# Reading a Nanobody Interface on an SCP2 Domain, Mutant by Mutant

Let us begin with the surface the binder covers. It is mostly helical, with a greasy center of methionines, leucines and an isoleucine, and a more polar edge of glutamine, lysine and aspartate. It belongs to our target, an SCP2 domain-containing protein from Oceanospirillales. The binder is a nanobody, a single antibody domain that reaches its target mainly through three loops, CDR1 to CDR3.

One caution holds for the whole talk: the structures and the outcomes alike are computed, and nobody has measured any of them.

The target: MKFRLLLIGLGFLMKRASSNNPAFIKKLEGKDMSFEISSDDGVCRAFRVKDNKVSSSGGQAKDPEFCLRFNTAEEGFKALTAKNAQLAFMKGIQDKTIRVEGNPMSLMWFQGIAGMVVPKKKKKKKKEAA

The nanobody we start from: QVQLVESGGGLVQPGGSLRLSCAASGSVSSIFLMGWYRQAPGEQRESVASMASDGGTDYADSVKGRFTISRDNAKNTVALQMNSLKPEDTAVYYCHALVALRHRFEVYWGQGTQVTVSS

Predicted complex (target, then binder):
């Protein structure tokens, strides 16, 4: 459940940013493509990029430029919400718990735009006792 | 293409220290993860320490607090400081790099360097 909701939320945030965030819109320029994020245990969401906008829907993408696949929804949730998402993705790819179908540069582009819309987790600073 | 050159292995007594180094050359701008695996005789290769291109690190539980991975960004070199070495750390240590190629990710490996911890 958490992973399905996370992907729905990601789609909403990207759709909103494509309407009101010029830096995000600049990253969409020239793209006319779909991509898919899924887990083997049944979560699947399609994303469509066209005319400097992002939309998403449940289910498989048509002719996706890349697919990002996780062995389980729990692993997908952990990777996308990790304190260091790049490290989590690269370790997962090396260990074959995360599979990327298509161009690796599309994954790097995806991580870039996702980082623009997801509230970034910071390292927790030790709180000094007041 | 990426080439990896390891150095710094050797024989050391229990409780001792070694520093391994791995220098990457070639198409180094495409490297997204570097680190160290090790393989003891008769065992499968296991992850020891890894560092992503943004500086994030991961360690095997068996080495946390004893080993430190570090990076020299100017030289595309990662190092592994190994302190408080135990006989169980005896293995061939392999540097690795995860590289994004045009159509796939690929892992490159160094030749390995022997670390032996024995009295």
């Amino acid at each position: 459940m958490k992973f399905r909701l996370l992907l729905i939320g990601l789609g909403f945030l990207m759709k909103r940013a494509s309407s009101n965030n010029p830096a995000f819109i600049k990253k969409l320029e020239g793209k006319d493509m779909s991509f898919e994020i899924s887990s083997d245990d049944g979560v699947c969401r399609a994303f469509r990029v066209k005319d400097n906008k992002v939309s998403s829907s449940g289910g498989q993408a048509k002719d996706p430029e890349f697919c990002l696949r996780f062995n389980t929804a729990e692993e997908g949730f952990k990777a996308l919400t990790a304190k260091n998402a790049q490290l989590a993705f690269m370790k997962g790819i090396q260990d074959k718990t995360i599979r990327v179908e298509g161009n690796p540069m599309s994954l790097m582009w995806f991580q870039g735009i996702a980082g623009m819309v997801v509230p970034k987790k910071k390292k927790k600073k030790k709180k000094e006792a007041a | 293409q990426v080439q990896l050159v390891e150095s710094g292995g050797g024989l050391v007594q229990p409780g001792g220290s070694l520093r391994l180094s791995c220098a990457a050359s070639g198409s180094v701008s495409s490297i997204f993860l570097m680190g160290w695996y090790r393989q003891a005789p008769g065992e499968q290769r296991e992850s020891v320490a890894s560092m992503a291109s943004d500086g994030g690190t991961d360690y095997a539980d068996s080495v946390k607090g004893r080993f430190t991975i570090s990076r020299d960004n100017a030289k595309n070199t990662v190092a592994l400081q190994m302190n408080s070495l135990k006989p169980e750390d005896t293995a061939v240590y392999y540097c690795h790099a995860l590289v994004a190629l045009r159509h796939r990710f690929e892992v490159y490996w160094g030749q390995g360097t022997q670390v032996t911890v024995s009295s």

Residues are numbered sequentially along each chain. In the starting model, F105 in CDR3 reaches deepest into the greasy center, touching the target's M90, I93, V100, P104 and L107. L98, also in CDR3, sits against M90 and I93. From CDR1, F32 covers M90 and M108, while L33 covers M90, K91 and Q94. CDR2 handles the edge: A52 meets L87, S53 and D54 meet Q86, and D58 forms a salt bridge with K91.

Each mutant is built on the template, meaning the best design so far, and is compared with it.

## Mutant 1: F32H and L33E

These two CDR1 mutations are predicted to be strongly damaging together, so the template stays. F32 rests on the target's M90 and M108, and its neighbor L33 lies against M90, K91 and Q94. With H32 and E33 in place, the model no longer finds a placement it trusts. A likely reason is polarity: both replacements put polar or charged groups where greasy side chains had covered M90. The pair cannot tell us which one matters more.

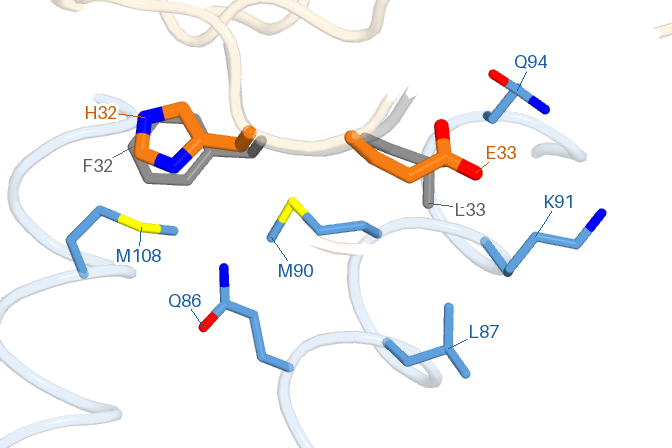
F32H and L33E laid onto the earlier design's pose, with the old side chains in gray, the new ones in orange and target residues including M90, K91, Q94 and M108 in blue. Only one of the repeated predictions is pictured each time, with dashes for its possible hydrogen bonds; the text follows the consensus of the predictions, so the two can differ.

## Mutant 2: S50T and A52Y

This CDR2 pair comes out far behind in the prediction, and the template is kept. S50 only grazes the target's K91, while A52 sits snugly against L87. The model cannot place the mutant reliably, so there are no new contacts to read. Size is the plausible culprit, since tyrosine is much larger than alanine, but T50 was changed at the same time and may share the blame.

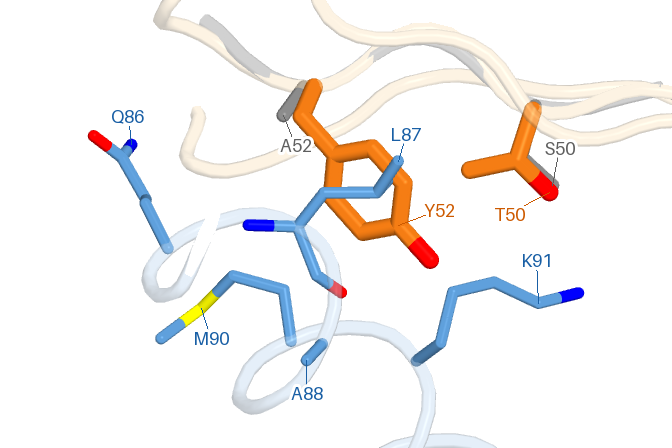
S50T and A52Y laid onto the earlier design's pose, near the target's Q86, L87, M90 and K91.

## Mutant 3: L33P, L98V and L101I

Predicted affinity decreases sharply with this trio, and the template does not change. L33 in CDR1 covers M90, K91 and Q94 on the target; L98 in CDR3 covers M90 and I93; L101, also in CDR3, merely brushes P104. Again the model gives no dependable placement. P33 and V98 are both smaller than leucine, which may leave M90 less well covered, though the three mutations cannot be separated here.

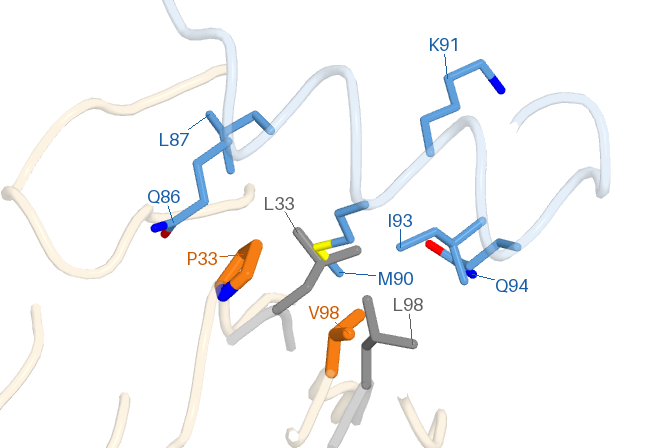
L33P and L98V beside the target's M90, K91, I93 and Q94.

## Mutant 4: D58N and A100G

This pair comes out ahead in the prediction and becomes the new template. The contacts would hardly have suggested it. D58 in CDR2 has a salt bridge to the target's K91; N58 gives that up and rests on L87 instead. In CDR3, A100 sits against P104, and G100 only grazes it. Y37, in the framework, also loses its hydrogen bond to Q94. So the listed contacts do not explain the gain, and neither mutation can claim it alone.

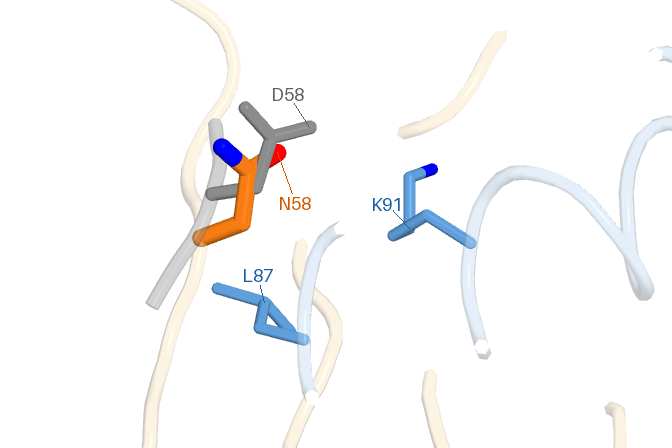
D58N beside the target's L87 and K91.

## Mutant 5: V99A and L101G

On the new template, these two CDR3 mutations are predicted to be strongly damaging, and they are not carried forward. Yet V99 has no steady contact with the target, and neither does A99. L101 brushes P104, a touch that G101 loses. Elsewhere, L33 lets go of K91. These are small changes for so large a drop. Trimming two greasy side chains might disturb the loop itself, but the contacts do not show that.

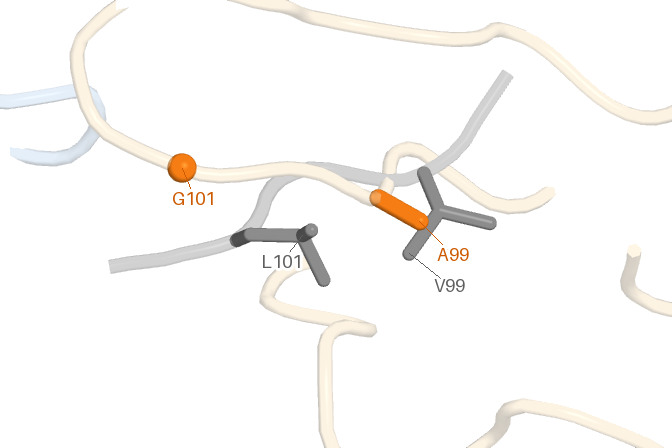
V99A and L101G in CDR3, with no target residue close enough to be drawn.

## Mutant 6: F32Y

This single CDR1 mutation comes out far behind in the prediction, so the template stands. The contacts give no clue why: F32 rests on the target's M90 and M108, and so does Y32. Tyrosine keeps the aromatic ring and adds a polar hydroxyl, but nothing listed shows that group causing harm. This one is best left unexplained.

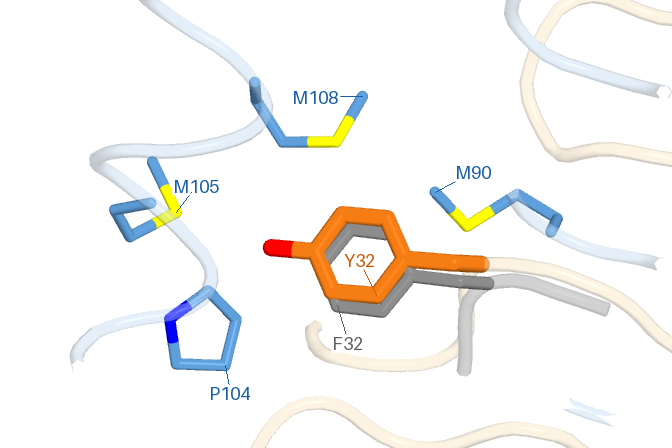
F32Y beside the target's M90, P104, M105 and M108.

## Mutant 7: G100A, L101G and R102K

This CDR3 trio is predicted to be advantageous, and it becomes the template. All three positions touch the target lightly, before and after. A100, which restores the starting residue, grazes P104 and now M105 as well. G101 still brushes P104, and K102 keeps R102's light touch on N103 and P104, along with its positive charge. Such faint contacts do not account for the gain. Notice, though, that L101G also appeared in mutant 5, so the company it keeps seems to matter.

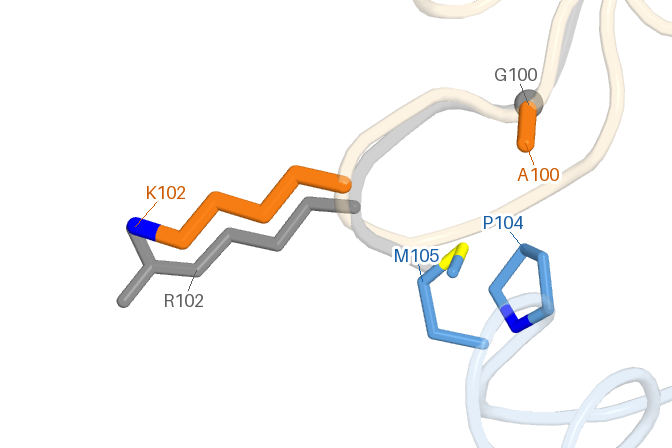
G100A and R102K beside the target's P104 and M105.

## Mutant 8: F32N, L98V and V107I

Taken together, these mutations are predicted to be tolerated: affinity is about level, and the template stays. That is surprising, because F32 now covers the target's M90, M105 and M108, while N32 keeps only M90. In CDR3, V98 trades L98's contacts with M90 and I93 for one with Q94. I107 stays against Q94, as V107 did. The lost greasy contacts would suggest a penalty, so something may be compensating, but the model does not reveal what.

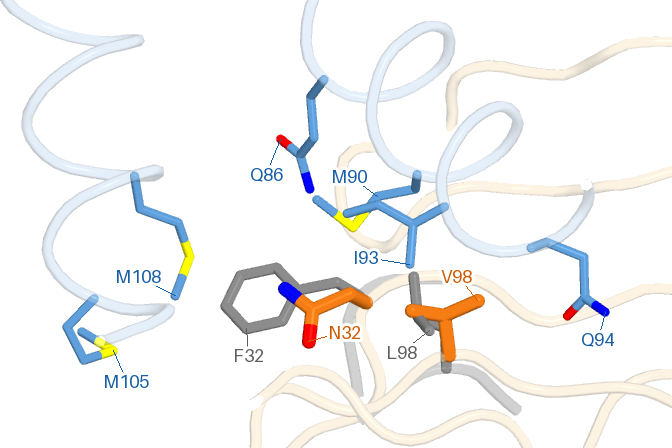
F32N and L98V beside the target's M90, I93, Q94, M105 and M108.

## Mutant 9: L33K and D54F

Predicted affinity drops steeply for this pair, and the template is retained. L33 in CDR1 lies against M90, K91 and Q94 of the target, and D54 in CDR2 lies against Q86. The mutant has no placement the model can vouch for. As with E33 earlier, K33 would bring a charge to the greasy M90, which probably suits it poorly. F54 is a large change too, so the blame remains shared.

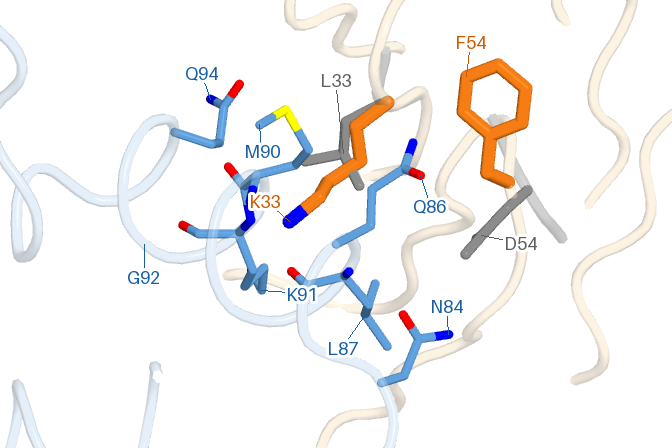
L33K and D54F laid onto the earlier design's pose, near the target's Q86, L87, M90, K91 and Q94.

## Mutant 10: F32L, G56D and V99A

This combination comes out far behind in the prediction, leaving the template in place. In CDR1, L32 holds on to the target's M90 and M108 but loses M105. D56 in CDR2 grazes N84 and L87 just as G56 did, and A99 in CDR3, like V99, has no steady contact. The larger shift is elsewhere in CDR2: A52 leaves L87, and S53 and D54 both lose Q86. Y37 gains D95 in exchange. Losing that edge fits the poor outcome, but we cannot say which mutation loosens it.

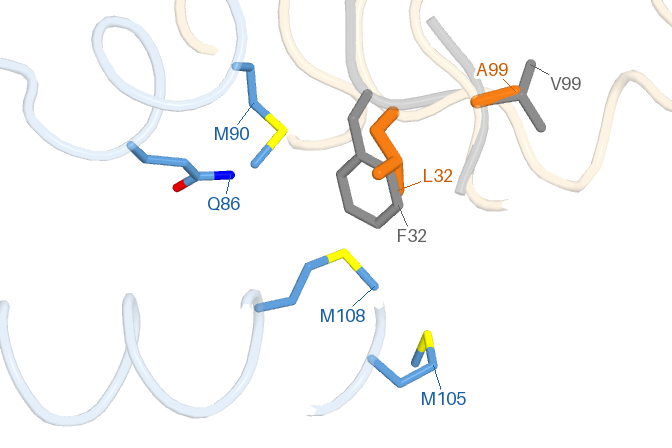
F32L and V99A, with the target's Q86, M90, M105 and M108 drawn.

## Mutant 11: F105L

This lone CDR3 mutation is predicted to be strongly damaging, and the template holds. F105 touches six target residues: M90, I93, V100, P104, L107 and M108. With L105, the model loses its reliable placement altogether. Leucine is still greasy, so polarity is not the issue. More likely, it is too small, and lacks the flat aromatic ring, to fill the same space.

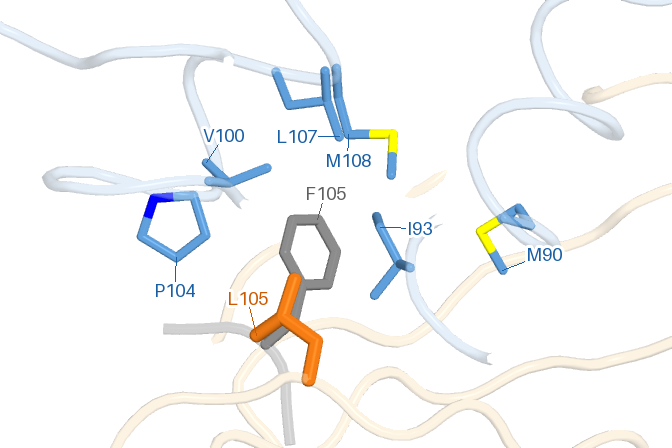
F105L beside the target's M90, I93, V100, P104, L107 and M108.

## Mutant 12: L98Y

By itself, this CDR3 mutation sends predicted affinity down by a wide margin, so the template remains. L98 sits against the target's M90 and I93. Y98 leaves the model without a trustworthy placement. Tyrosine is both bulkier and more polar than leucine, and either property could be to blame.

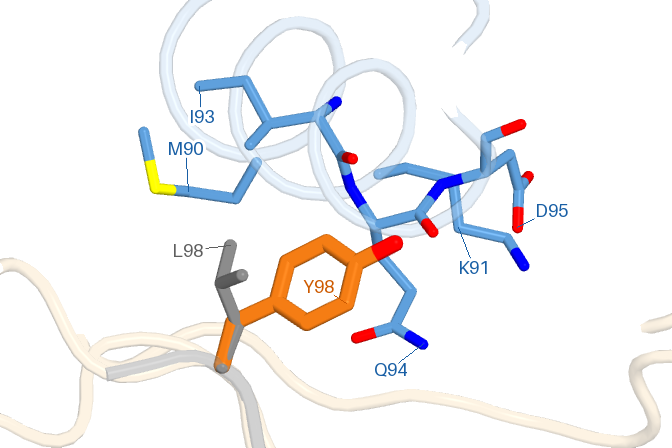
L98Y laid onto the earlier design's pose, near the target's M90, K91, I93, Q94 and D95.

## Mutant 13: R104P

This CDR3 mutation comes out far behind in the prediction, and it is not adopted. The binder's R104 only grazes the target's G102 and P104. Once it becomes proline, the whole nanobody settles differently, and the new side chain brushes the target's R99 and V100. The loss of a long, positively charged side chain may matter here, even though its direct contacts are slight.

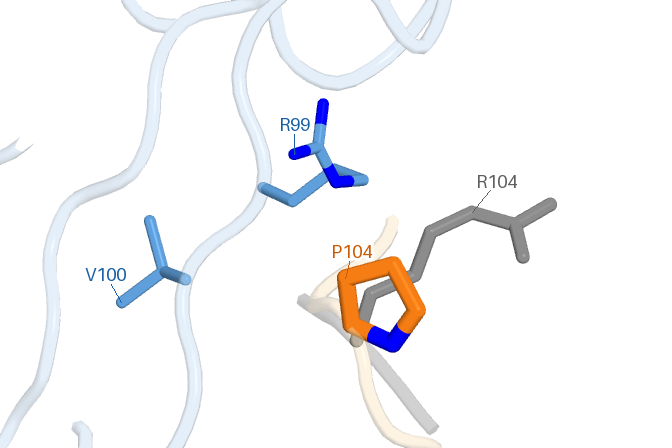
R104P, with the old binder laid onto the new pose, beside the target's R99 and V100.

## Mutant 14: L98F

Here is another single mutation at position 98, and it too is predicted to be strongly damaging; the template stays. L98 meets M90 and I93 on the target, and F98 yields no placement worth trusting. Phenylalanine is greasy, unlike tyrosine with its hydroxyl, so polarity alone cannot explain both failures. Size can: both rings are probably too big for this spot.

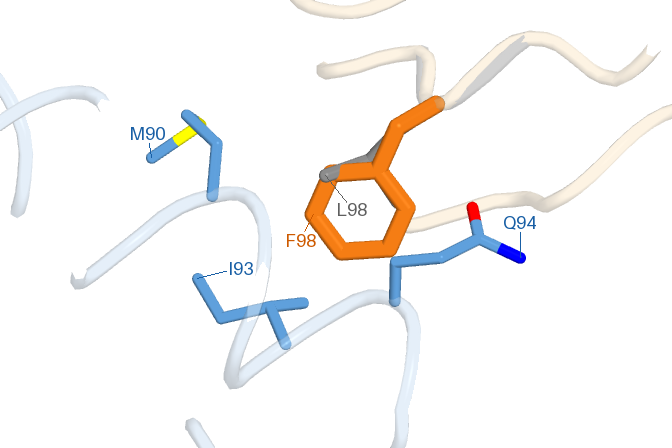
L98F laid onto the earlier design's pose, near the target's M90, I93 and Q94.

## Mutant 15: T57L, L98Y and R104S

This trio comes out far behind in the prediction, and the template is unchanged. The nanobody again sits differently on the target. Y98 finds M90, L107 and M108 but gives up I93. S104 brushes R99, V100 and E101 instead of G102 and P104, and L57 in CDR2 loses the faint touch T57 had on L87. Both Y98 and the loss of R104's charge have poor precedents, but the trio does not separate them.

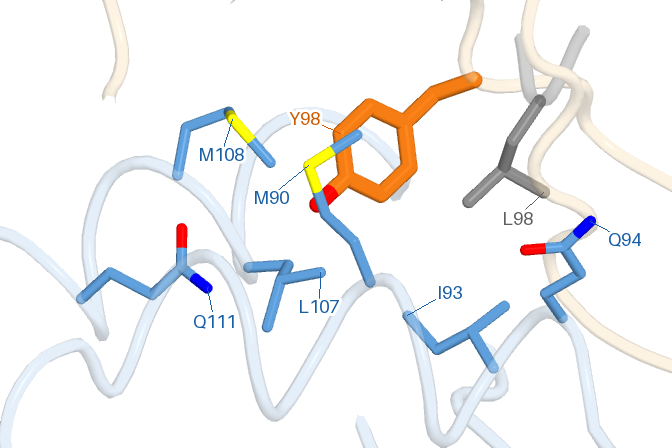
L98Y beside the target's M90, I93, Q94, L107 and M108.

## Mutant 16: V107A

This single CDR3 mutation is predicted to be advantageous and becomes the template. V107 sits against the target's Q94, while the smaller A107 only grazes it. Y37 also loses its contacts with Q94 and D95. In return, L98 adds Q94 to its contacts, and the backbone of D54 gains a hydrogen bond to Q86. Perhaps the smaller side chain gives its neighbors room to settle.

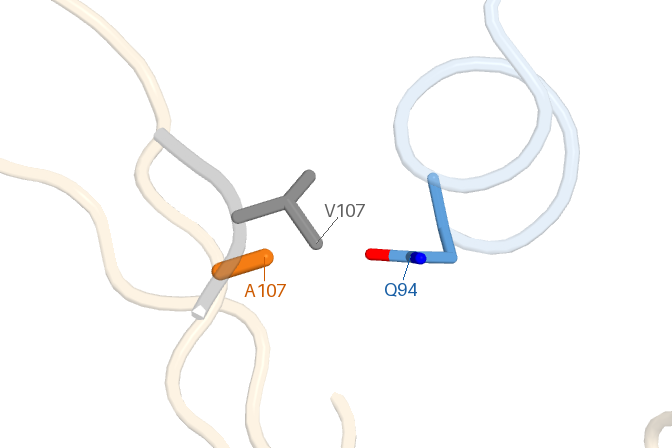
V107A beside the target's Q94.

## Mutant 17: F32L

Tested alone, this CDR1 mutation comes out behind in the prediction, by a plain rather than a large margin, and the template stays. F32 covers M90, M105 and M108 on the target; L32 keeps only M90. The D54 backbone hydrogen bond to Q86 disappears too. Y37 regains Q94 and D95, and N58 picks up K91, but these do not make up the difference. The smaller, non-aromatic leucine probably covers the methionines less well.

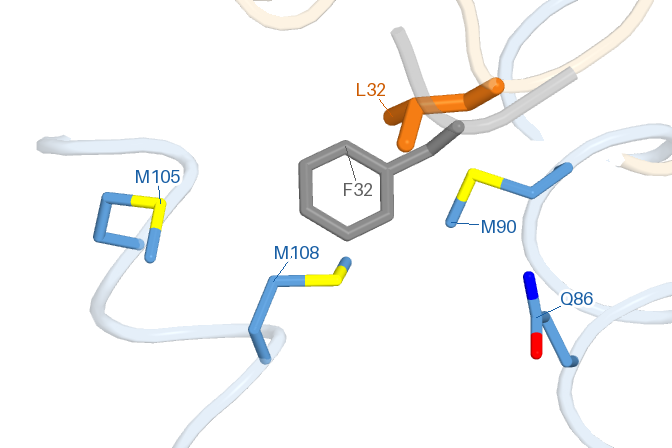
F32L beside the target's Q86, M90, M105 and M108.

## Mutant 18: F32Y and S53A

This pair is predicted to be tolerated, with affinity about unchanged, so the template is kept. Y32 touches the target's M90, M105 and M108, exactly as F32 does. In CDR2, S53's hydrogen bond to Q86 is replaced by one from the backbone of A53. Keeping the ring and the link to Q86 may be why little changes. F32Y fared far worse in mutant 6, on an earlier template, so its effect seems to depend on its surroundings.

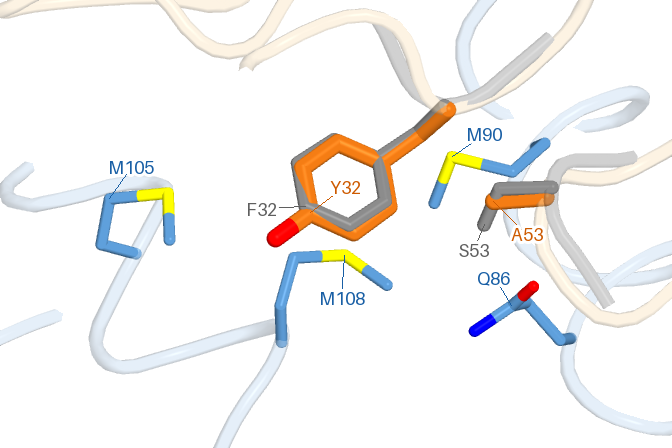
F32Y and S53A beside the target's Q86, M90, M105 and M108.

## The design that leads

The overall best is mutant 16, which is predicted to bind far better than the starting design. It carries D58N, L101G, R102K and V107A, with alanine back at position 100.

The leading sequence: QVQLVESGGGLVQPGGSLRLSCAASGSVSSIFLMGWYRQAPGEQRESVASMASDGGTNYADSVKGRFTISRDNAKNTVALQMNSLKPEDTAVYYCHALVAGKHRFEAYWGQGTQVTVSS

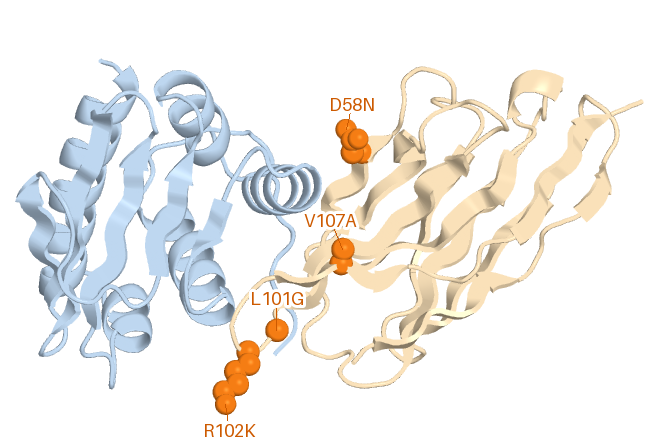
The whole final complex, with the target in pale blue, the binder in pale orange and the side chains that differ from the start as orange spheres.

## What this target wants from a binder

The predictions favor a greasy core built around the target's M90. Position 105 calls for a large aromatic: phenylalanine spans M90 through M108, and leucine fails there. Position 98 wants a mid-sized greasy side chain. Leucine serves well, phenylalanine and tyrosine appear too big, and valine passed in one combination but not in another.

In CDR1, position 33 favors leucine. Glutamate, proline and lysine all came out far behind, though always with partners. Position 32 leans toward an aromatic that covers the methionines, but less strictly: leucine alone costs something, tyrosine gave mixed results, and asparagine was tolerated in company.

Along the edge, CDR2 does well to keep a small residue at 52, near L87, and a hydrogen bond to Q86 from position 53, which alanine can supply through its backbone. Asparagine at 58 is carried in the leading design, so the salt bridge to K91 seems dispensable, although that mutation was never tested alone.

In CDR3, a small alanine at 107 is favored. R104 is worth keeping, since proline alone shifts the pose and does badly. V99 also deserves caution: both combinations that trimmed it to alanine did badly, without proving it the cause. What the predictions advise against, then, is charge at 33, bulk at 98, a smaller residue at 105, and judging a position only by how much it touches.